# Refining a nanobody against a bacterial sorting domain

A tryptophan sits in a loop at one edge of this binding site, beside strands that mix nonpolar and charged side chains. The target is a bacterial secretion system C-terminal sorting domain-containing protein, and the binder is a nanobody. All structures and outcomes here come from computational prediction, so real binding may differ.

Target sequence: MITPNEFAISQNYPNPFNPTTVISFSLPVAGLVNLEVFNINGRNVGSAQDRPLRDGWMEAGQHNITFDGSDLPSGIYFARMTAEDYTQTQKLVLLK

Starting nanobody: QVKLQESGGGLVQPGESLTLSCAVSVRLGGVRITGWYRQAPGKQREMVASINSDGGTYYLDSVKGRFTVSRDNTKNTVKLQMNSLKPEDTAIYYCNALRRPGVFSDFYWGQGTQVTVSS

Computed backbone of the complex, before any changes:
Amino acid sequence: MITPNEFAISQNYPNPFNPTTVISFSLPVAGLVNLEVFNINGRNVGSAQDRPLRDGWMEAGQHNITFDGSDLPSGIYFARMTAEDYTQTQKLVLLK
Amino acid sequence: QVKLQESGGGLVQPGESLTLSCAVSVRLGGVRITGWYRQAPGKQREMVASINSDGGTYYLDSVKGRFTVSRDNTKNTVKLQMNSLKPEDTAIYYCNALRRPGVFSDFYWGQGTQVTVSS
Repeated sequence: MITPNEFAISQNYPNPFNPTTVISFSLPVAGLVNLEVFNINGRNVGSAQDRPLRDGWMEAGQHNITFDGSDLPSGIYFARMTAEDYTQTQKLVLLK
Repeated sequence: QVKLQESGGGLVQPGESLTLSCAVSVRLGGVRITGWYRQAPGKQREMVASINSDGGTYYLDSVKGRFTVSRDNTKNTVKLQMNSLKPEDTAIYYCNALRRPGVFSDFYWGQGTQVTVSS
């Protein structure tokens, strides 16, 4: 079993993206995770029922989540991951 | 700001039970996820149990069947019932909660309550 050594959120791929990208993150231990996507005004854009967000328990390991920007305008977005004391943000570039 | 306060820790014998309680300073209806972590000396902090706002629960394998997490939104409390305690359960137990006080969601932590199960 291969378990990551640290909490991390990786640069999404592809980036820039059109209209989908994969947000990858790692958990060294199982626990609660929050992952939200925001626009430049700080508004959450990934909370719609048809867009996956992570907001709860996740096992240790490497995780991949597809983010679909089909209903969003081209622009800069931010994926913010919080787990325990870890908080980091990745810039997502939607280029339609 | 969100304040969390744990209580109910103590020294017990193997096989005994304890109930931990976590008082949350905001209405639990606005708190999406709450949970309990523990940390023994020299070890990495590990999640023990969680309960989300729709009632879904998670338990660490080593505590399944012995520990039960619950939340009472009317009393703004989260509880961890710990039965059949073992020396391996000795740790500081922390409650946490996910809350969005402004633009971003963050986890808030209590200061911890010590649980000691004598060997």

Residues are numbered sequentially along each chain, without an antibody numbering scheme. Each mutant is built on and compared with the parent sequence, meaning the best design so far.

## 1. N96S/F107L

Both replacements fall in the binder's CDR3, where N96 grazes target L32 and F107 rests against target L32, V33 and T82. The mutant's engagement with the target likely fades.

No reliable binding pose emerges. Leucine may cover this patch less well than a flat aromatic ring, though N96S could also be responsible.

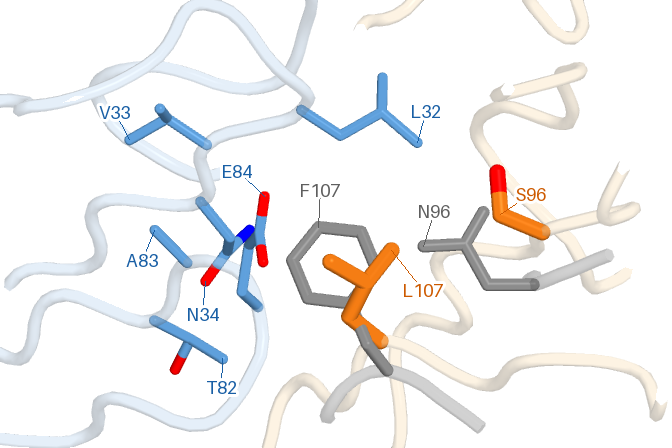
N96S/F107L near target L32, V33 and T82, with old side chains in gray, new ones in orange and target residues in blue. Dashes in these pictures mark polar contacts in a single prediction; the description keeps to bonds found in a majority of the models.

## 2. S50D/S105A

The binder's S50, in CDR2, touches target L32. Its S105, in CDR3, hydrogen-bonds to target E36 and, through the backbone, to target R80. Binding is expected to stay level with the parent sequence.

The nanobody adopts a different pose, in which its D50 forms a salt bridge with target R54 and its A105 has no lasting contact. This is an alternative arrangement with no predicted gain, so the parent stays.

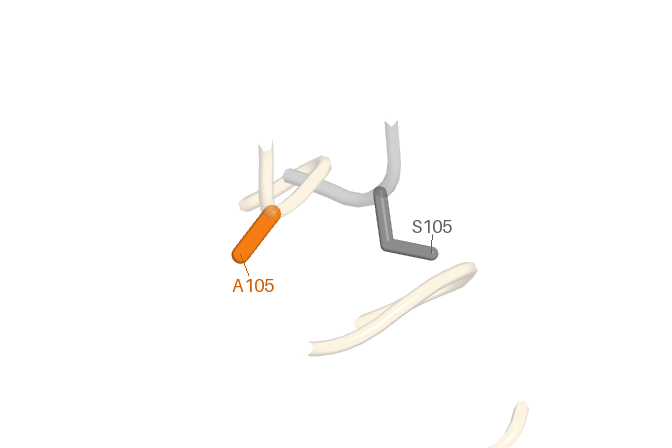
S105A with the old binder laid onto the new pose, and no target residue close enough to draw.

## 3. N96E/F104I

In CDR3, N96 lies at the edge of target L32, while F104 leans on target F38 and R80. The predicted grip on the target is looser than before.

The model cannot place this mutant with confidence. Isoleucine lacks the aromatic face that suits phenylalanine and arginine neighbors, and glutamate brings charge near a leucine. Either could explain the decline.

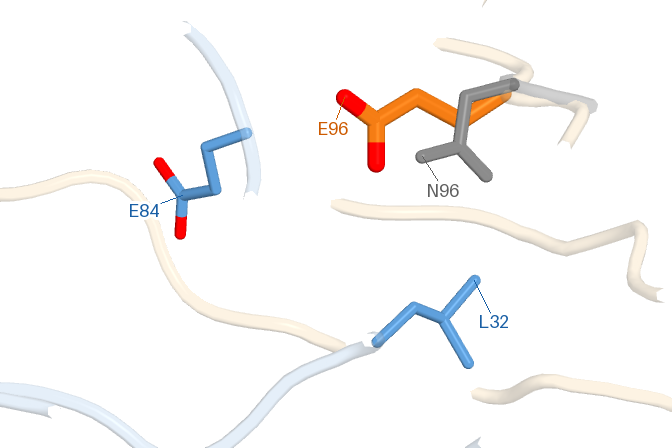
N96E near target L32 and E84, with the mutant laid onto the earlier pose.

## 4. R32N/Y58L

The binder's R32, in CDR1, forms salt bridges with target E36 and D55, and its Y58, in CDR2, lies against the loop tryptophan, target W57. Engagement likely remains steady.

The pose changes, however. Binder N32 has no persistent partner, and L58 meets target P16, V93 and L95, away from the original site. The tie therefore does not show that the old contacts are dispensable, and the parent is kept.

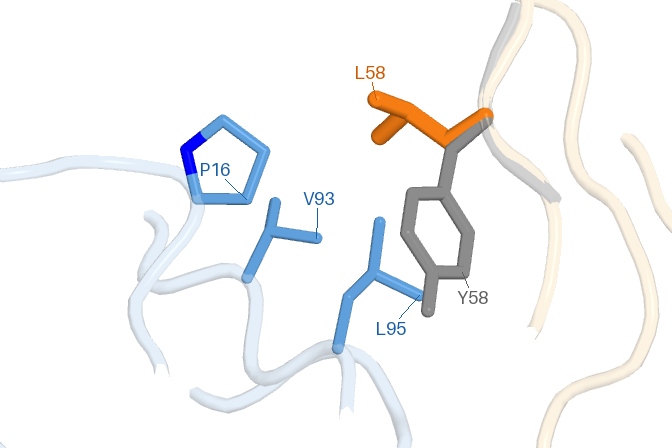
Y58L near target P16, V93 and L95, with the old binder laid onto the new pose.

## 5. F104L/F107N

This mutant replaces both CDR3 phenylalanines: F104, against target F38 and R80, and F107, against target L32, V33 and T82. Binding is expected to decrease relative to the parent.

No dependable pose is found. Two rings are lost and a polar amide takes over a largely nonpolar contact, which plausibly weakens the packing of CDR3.

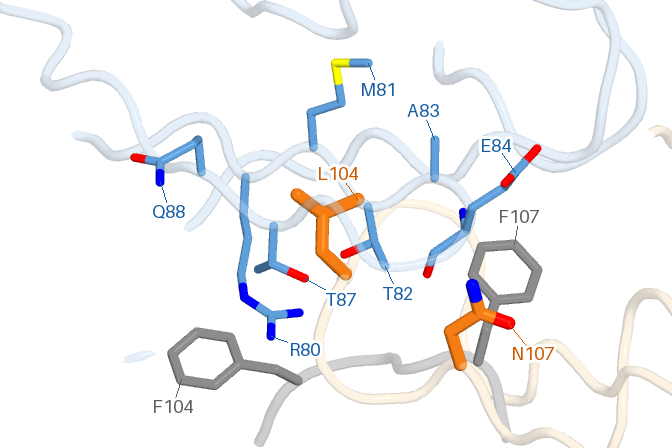
F104L/F107N near target R80, T82 and A83, with the mutant laid onto the earlier pose.

## 6. R100N/F107W

In CDR3, R100 pairs with target E36, and F107 covers the patch around target L32. The modelled grip is looser than the parent's.

The complex has no well-defined arrangement. Asparagine cannot form the salt bridge, and tryptophan may be too bulky. Smaller, polar and larger substitutes for F107 have all fared worse, suggesting a snug fit, though each came with a second replacement.

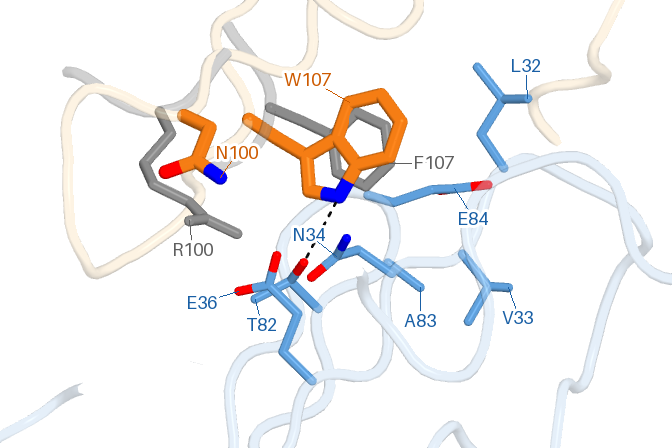
R100N/F107W near target L32, V33, E36 and T82.

## 7. R32S/Y58F

Serine replaces the CDR1 arginine that bridges to target E36 and D55, and the CDR2 tyrosine against target W57 loses its hydroxyl. Engagement likely weakens.

The prediction settles on no clear pose. Because phenylalanine keeps the ring, the lost positive charge seems the likelier cause, but the two are not tested separately.

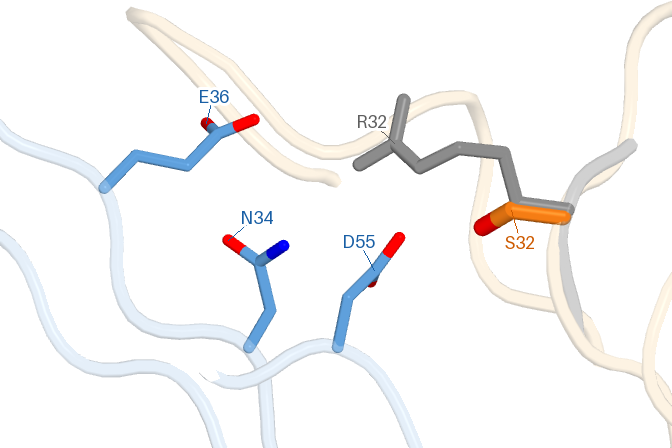
R32S near target N34, E36 and D55, with the mutant laid onto the earlier pose.

## 8. R32Q/S105Y

Both original binder residues meet target E36: R32 through a salt bridge and S105 through a hydrogen bond. Binding is expected to fall below that of the parent.

The mutant has no trustworthy pose. Every replacement of binder R32 so far accompanies a changed or uncertain pose, so its charge may help position the nanobody. The tyrosine's own effect cannot be read from this pair.

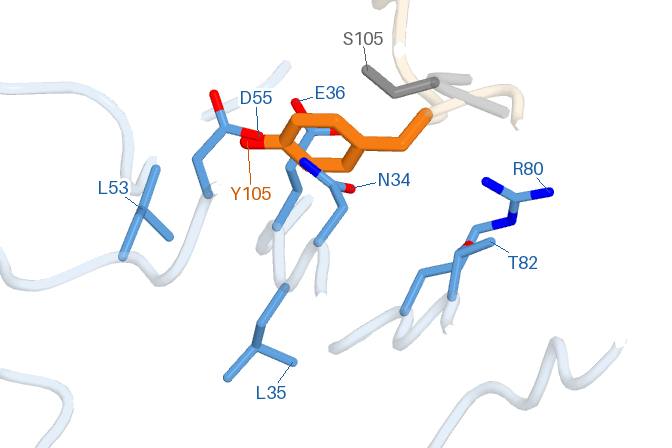
S105Y near target N34, E36 and R80, with the mutant laid onto the earlier pose.

## 9. T34L/D106W

The binder's T34, in CDR1, has no regular target contact, while D106, in CDR3, forms a salt bridge with target R80. The predicted grip loosens.

The model offers no firm placement. Tryptophan removes the charge that complements the arginine and adds considerable bulk, although leucine might also disturb CDR1. The starting sequence remains the parent.

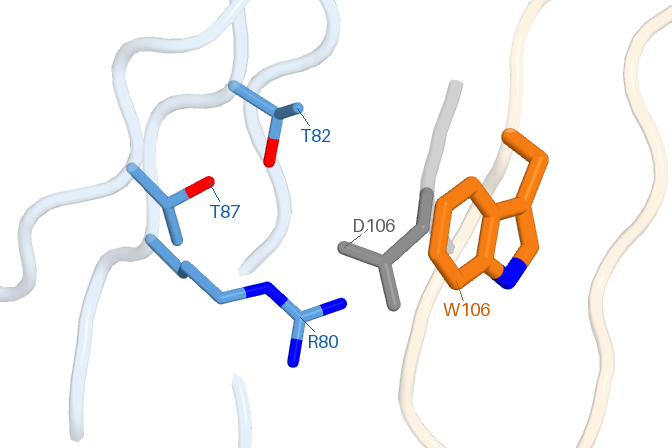
D106W near target R80, T82 and T87.

## 10. G56D/Y58H

In the binder's CDR2, G56 makes no lasting contact and Y58 rests on target W57. Engagement with the target likely intensifies.

H58 still lies against the tryptophan, and binder D56 has no steady partner. Elsewhere, binder S105 gains a backbone hydrogen bond to target E36, while S50 loses touch with target L32. Histidine's smaller polar ring may suit the tryptophan, but the credit belongs to the pair. Both replacements enter the parent sequence.

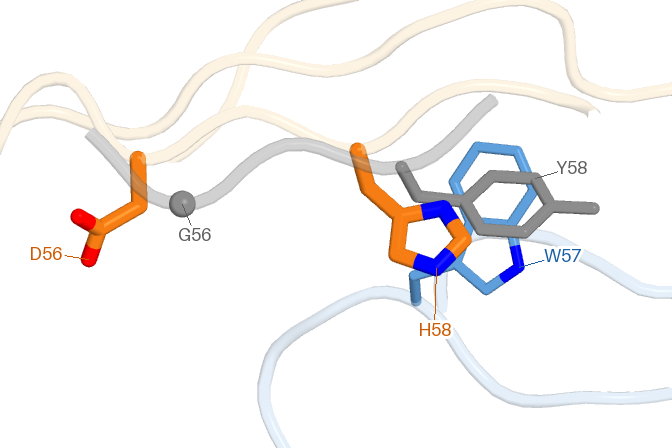
G56D/Y58H beside target W57.

## 11. T34V/S105Y

The binder's T34 has no steady target partner. S105 hydrogen-bonds to target E36 and makes backbone hydrogen bonds with both E36 and R80. Binding is expected to increase relative to the parent.

Y105 keeps both backbone bonds and trades serine's side-chain bond for packing against target E36 and P52, while V34 stays off the interface. Binder L98 reaches target D55, binder R32 comes near the like-charged target R51, and contacts with target V29 and G42 are lost.

The ring's added surface probably helps, which points to R32Q as the liability in mutant 8, although the backgrounds differ. Both replacements are carried forward.

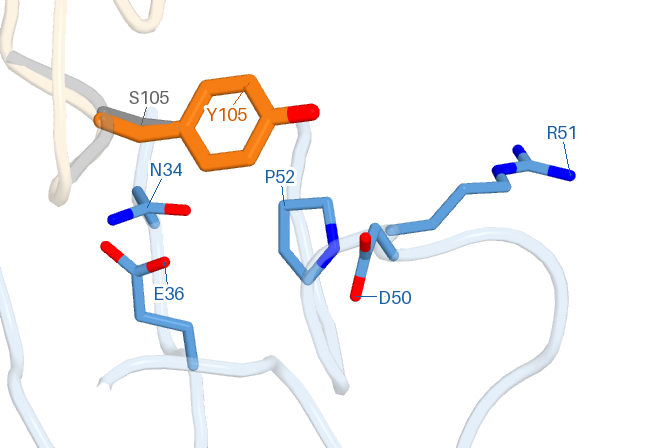
S105Y near target E36, D50, R51 and P52.

## 12. I33S/V103R

The binder's I33, in CDR1, nestles against target L32 and D55, while V103, in CDR3, only brushes target E36 and G42. The computed grip is looser than before.

S33 retains the leucine contact but no longer reaches D55. R103 touches target G42, and binder R32 now packs against D55. These additions apparently fail to offset the loss of isoleucine's nonpolar bulk, and the parent is unchanged.

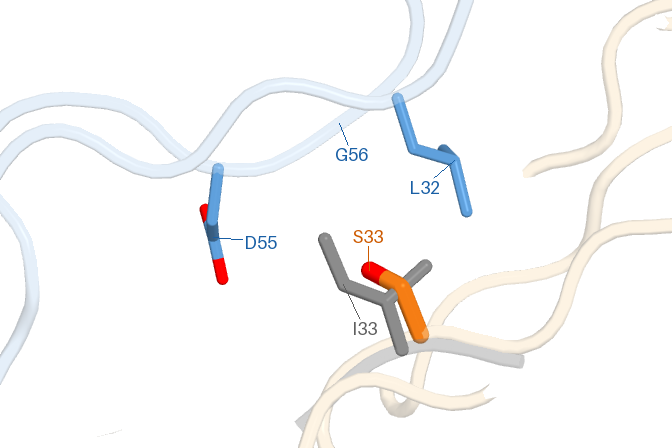
I33S near target L32, D55 and G56.

## 13. G29S/Y59K

The binder's G29, in CDR1, has no stable target contact, and Y59, in CDR2, just grazes target W57. Engagement likely strengthens.

Neither new residue holds a contact, but three others gain one: binder R32 with target D55, S50 with target L32, and V103 with target G42. An indirect effect on loop shape is possible, though the contacts do not reveal the cause. This mutant becomes the parent.

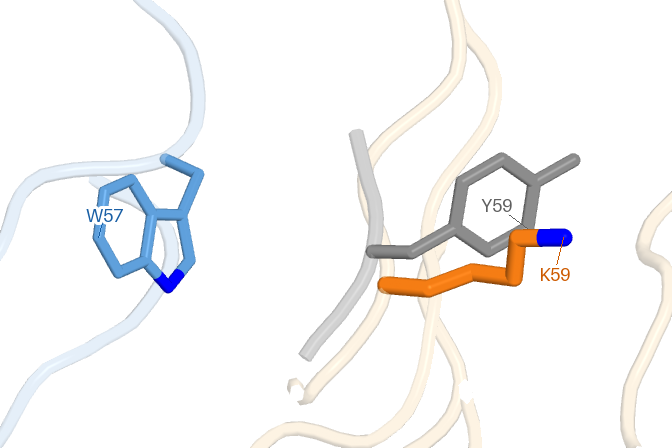
Y59K beside target W57.

## 14. R32Q/D106W

In the current parent, binder R32 forms a salt bridge with target D55 and lies against target R51 despite their shared charge. Binder D106 pairs with target R80. Binding is expected to drop sharply.

No convincing pose remains. Any relief of repulsion from R51 is seemingly outweighed by the loss of two salt bridges. Both replacements also appear in earlier mutants predicted to bind less well.

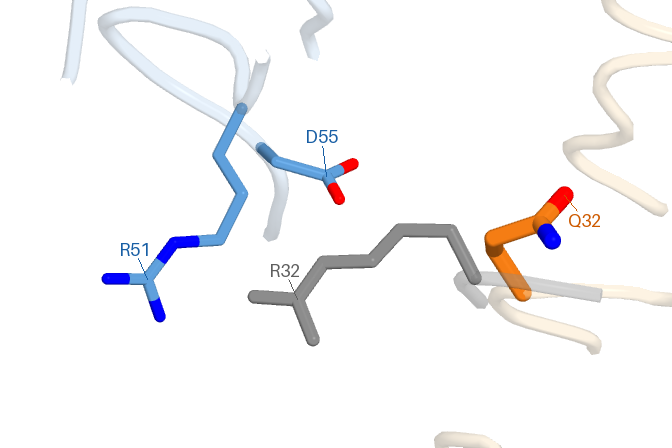
R32Q near target R51 and D55.

## 15. D54N/Y105F

The binder's D54, in CDR2, forms a salt bridge with target R51. Y105 now lies against target E36, D50, R51 and P52, and hydrogen-bonds to the backbone of D50. The predicted grip is far looser than before.

N54 has no steady contact. F105 keeps the backbone bonds and the packing on E36 and P52, but loses D50 and R51, while binder S50 slips off target L32. These conservative changes remove just a charge and a hydroxyl, suggesting that polar attachment to this target loop matters greatly.

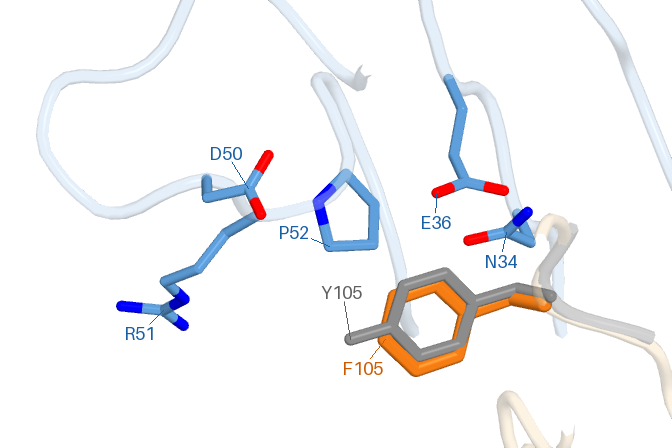
Y105F near target E36, D50, R51 and P52.

## 16. S50T/Y105G

The binder's S50 touches target L32, and Y105 spans target E36 and the loop from D50 to P52. Engagement likely fades a great deal.

The model finds no reliable pose. Glycine removes the whole side chain and may loosen the backbone that bonds to target E36 and R80. Threonine's extra methyl could also crowd L32.

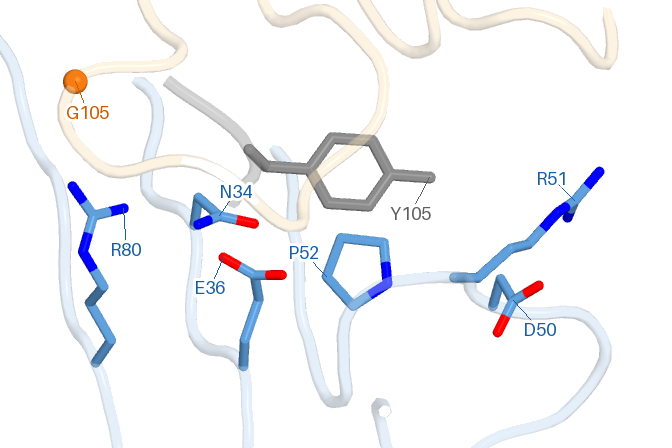
Y105G near target E36, D50, P52 and R80, with the mutant laid onto the earlier pose.

## 17. I33S/V103H

The binder's I33 sits against target L32 and D55, and V103 against target G42. Binding is expected to decrease greatly relative to the parent.

S33 and H103 only skim L32 and G42, respectively. Binder Y105 gains contact with target N34, but binder R32 and D54 both lose target R51. I33S is common to this mutant and mutant 12, making it the likelier culprit, though position 103 changes in both.

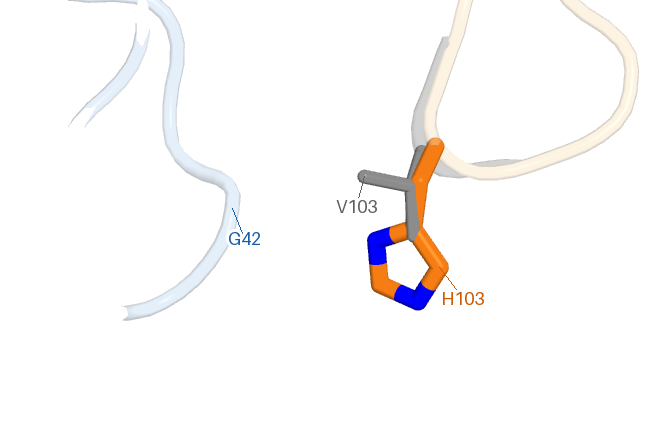
V103H beside target G42.

## What the target wants from a binder

The best design is mutant 13, which carries G29S/T34V/G56D/Y58H/Y59K/S105Y. It has a confidently modelled interface and is predicted to bind far better than the starting nanobody.

Final sequence: QVKLQESGGGLVQPGESLTLSCAVSVRLSGVRIVGWYRQAPGKQREMVASINSDGDTHKLDSVKGRFTVSRDNTKNTVKLQMNSLKPEDTAIYYCNALRRPGVFYDFYWGQGTQVTVSS

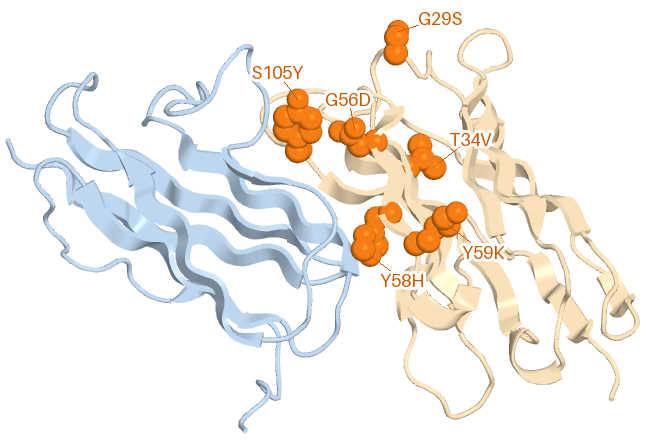
The whole final complex, with the target in pale blue, the binder in pale orange and side chains that differ from the start as orange spheres.

The predictions favor nonpolar cover around target L32, supplied by binder I33, M47 and F107, with a second phenylalanine, F104, against target F38 and R80. At binder position 105 they favor tyrosine, which keeps the backbone bonds to target E36 and R80 while reaching the D50 to P52 loop. At position 58, histidine both packs against and hydrogen-bonds to target W57.

Around this core, the favored design matches charges: binder R32 with target D55, D54 with target R51, R100 with target D50, and D106 with target R80. Its framework residues R45, Y37 and W109, never varied here, meet target E84, with R45 and W109 also reaching D85.

The predictions argue against neutralizing the tested salt bridges, replacing either CDR3 phenylalanine, shrinking binder I33 or trimming Y105. Since every mutant carries two replacements, these preferences rest on patterns across pairs rather than on isolated effects.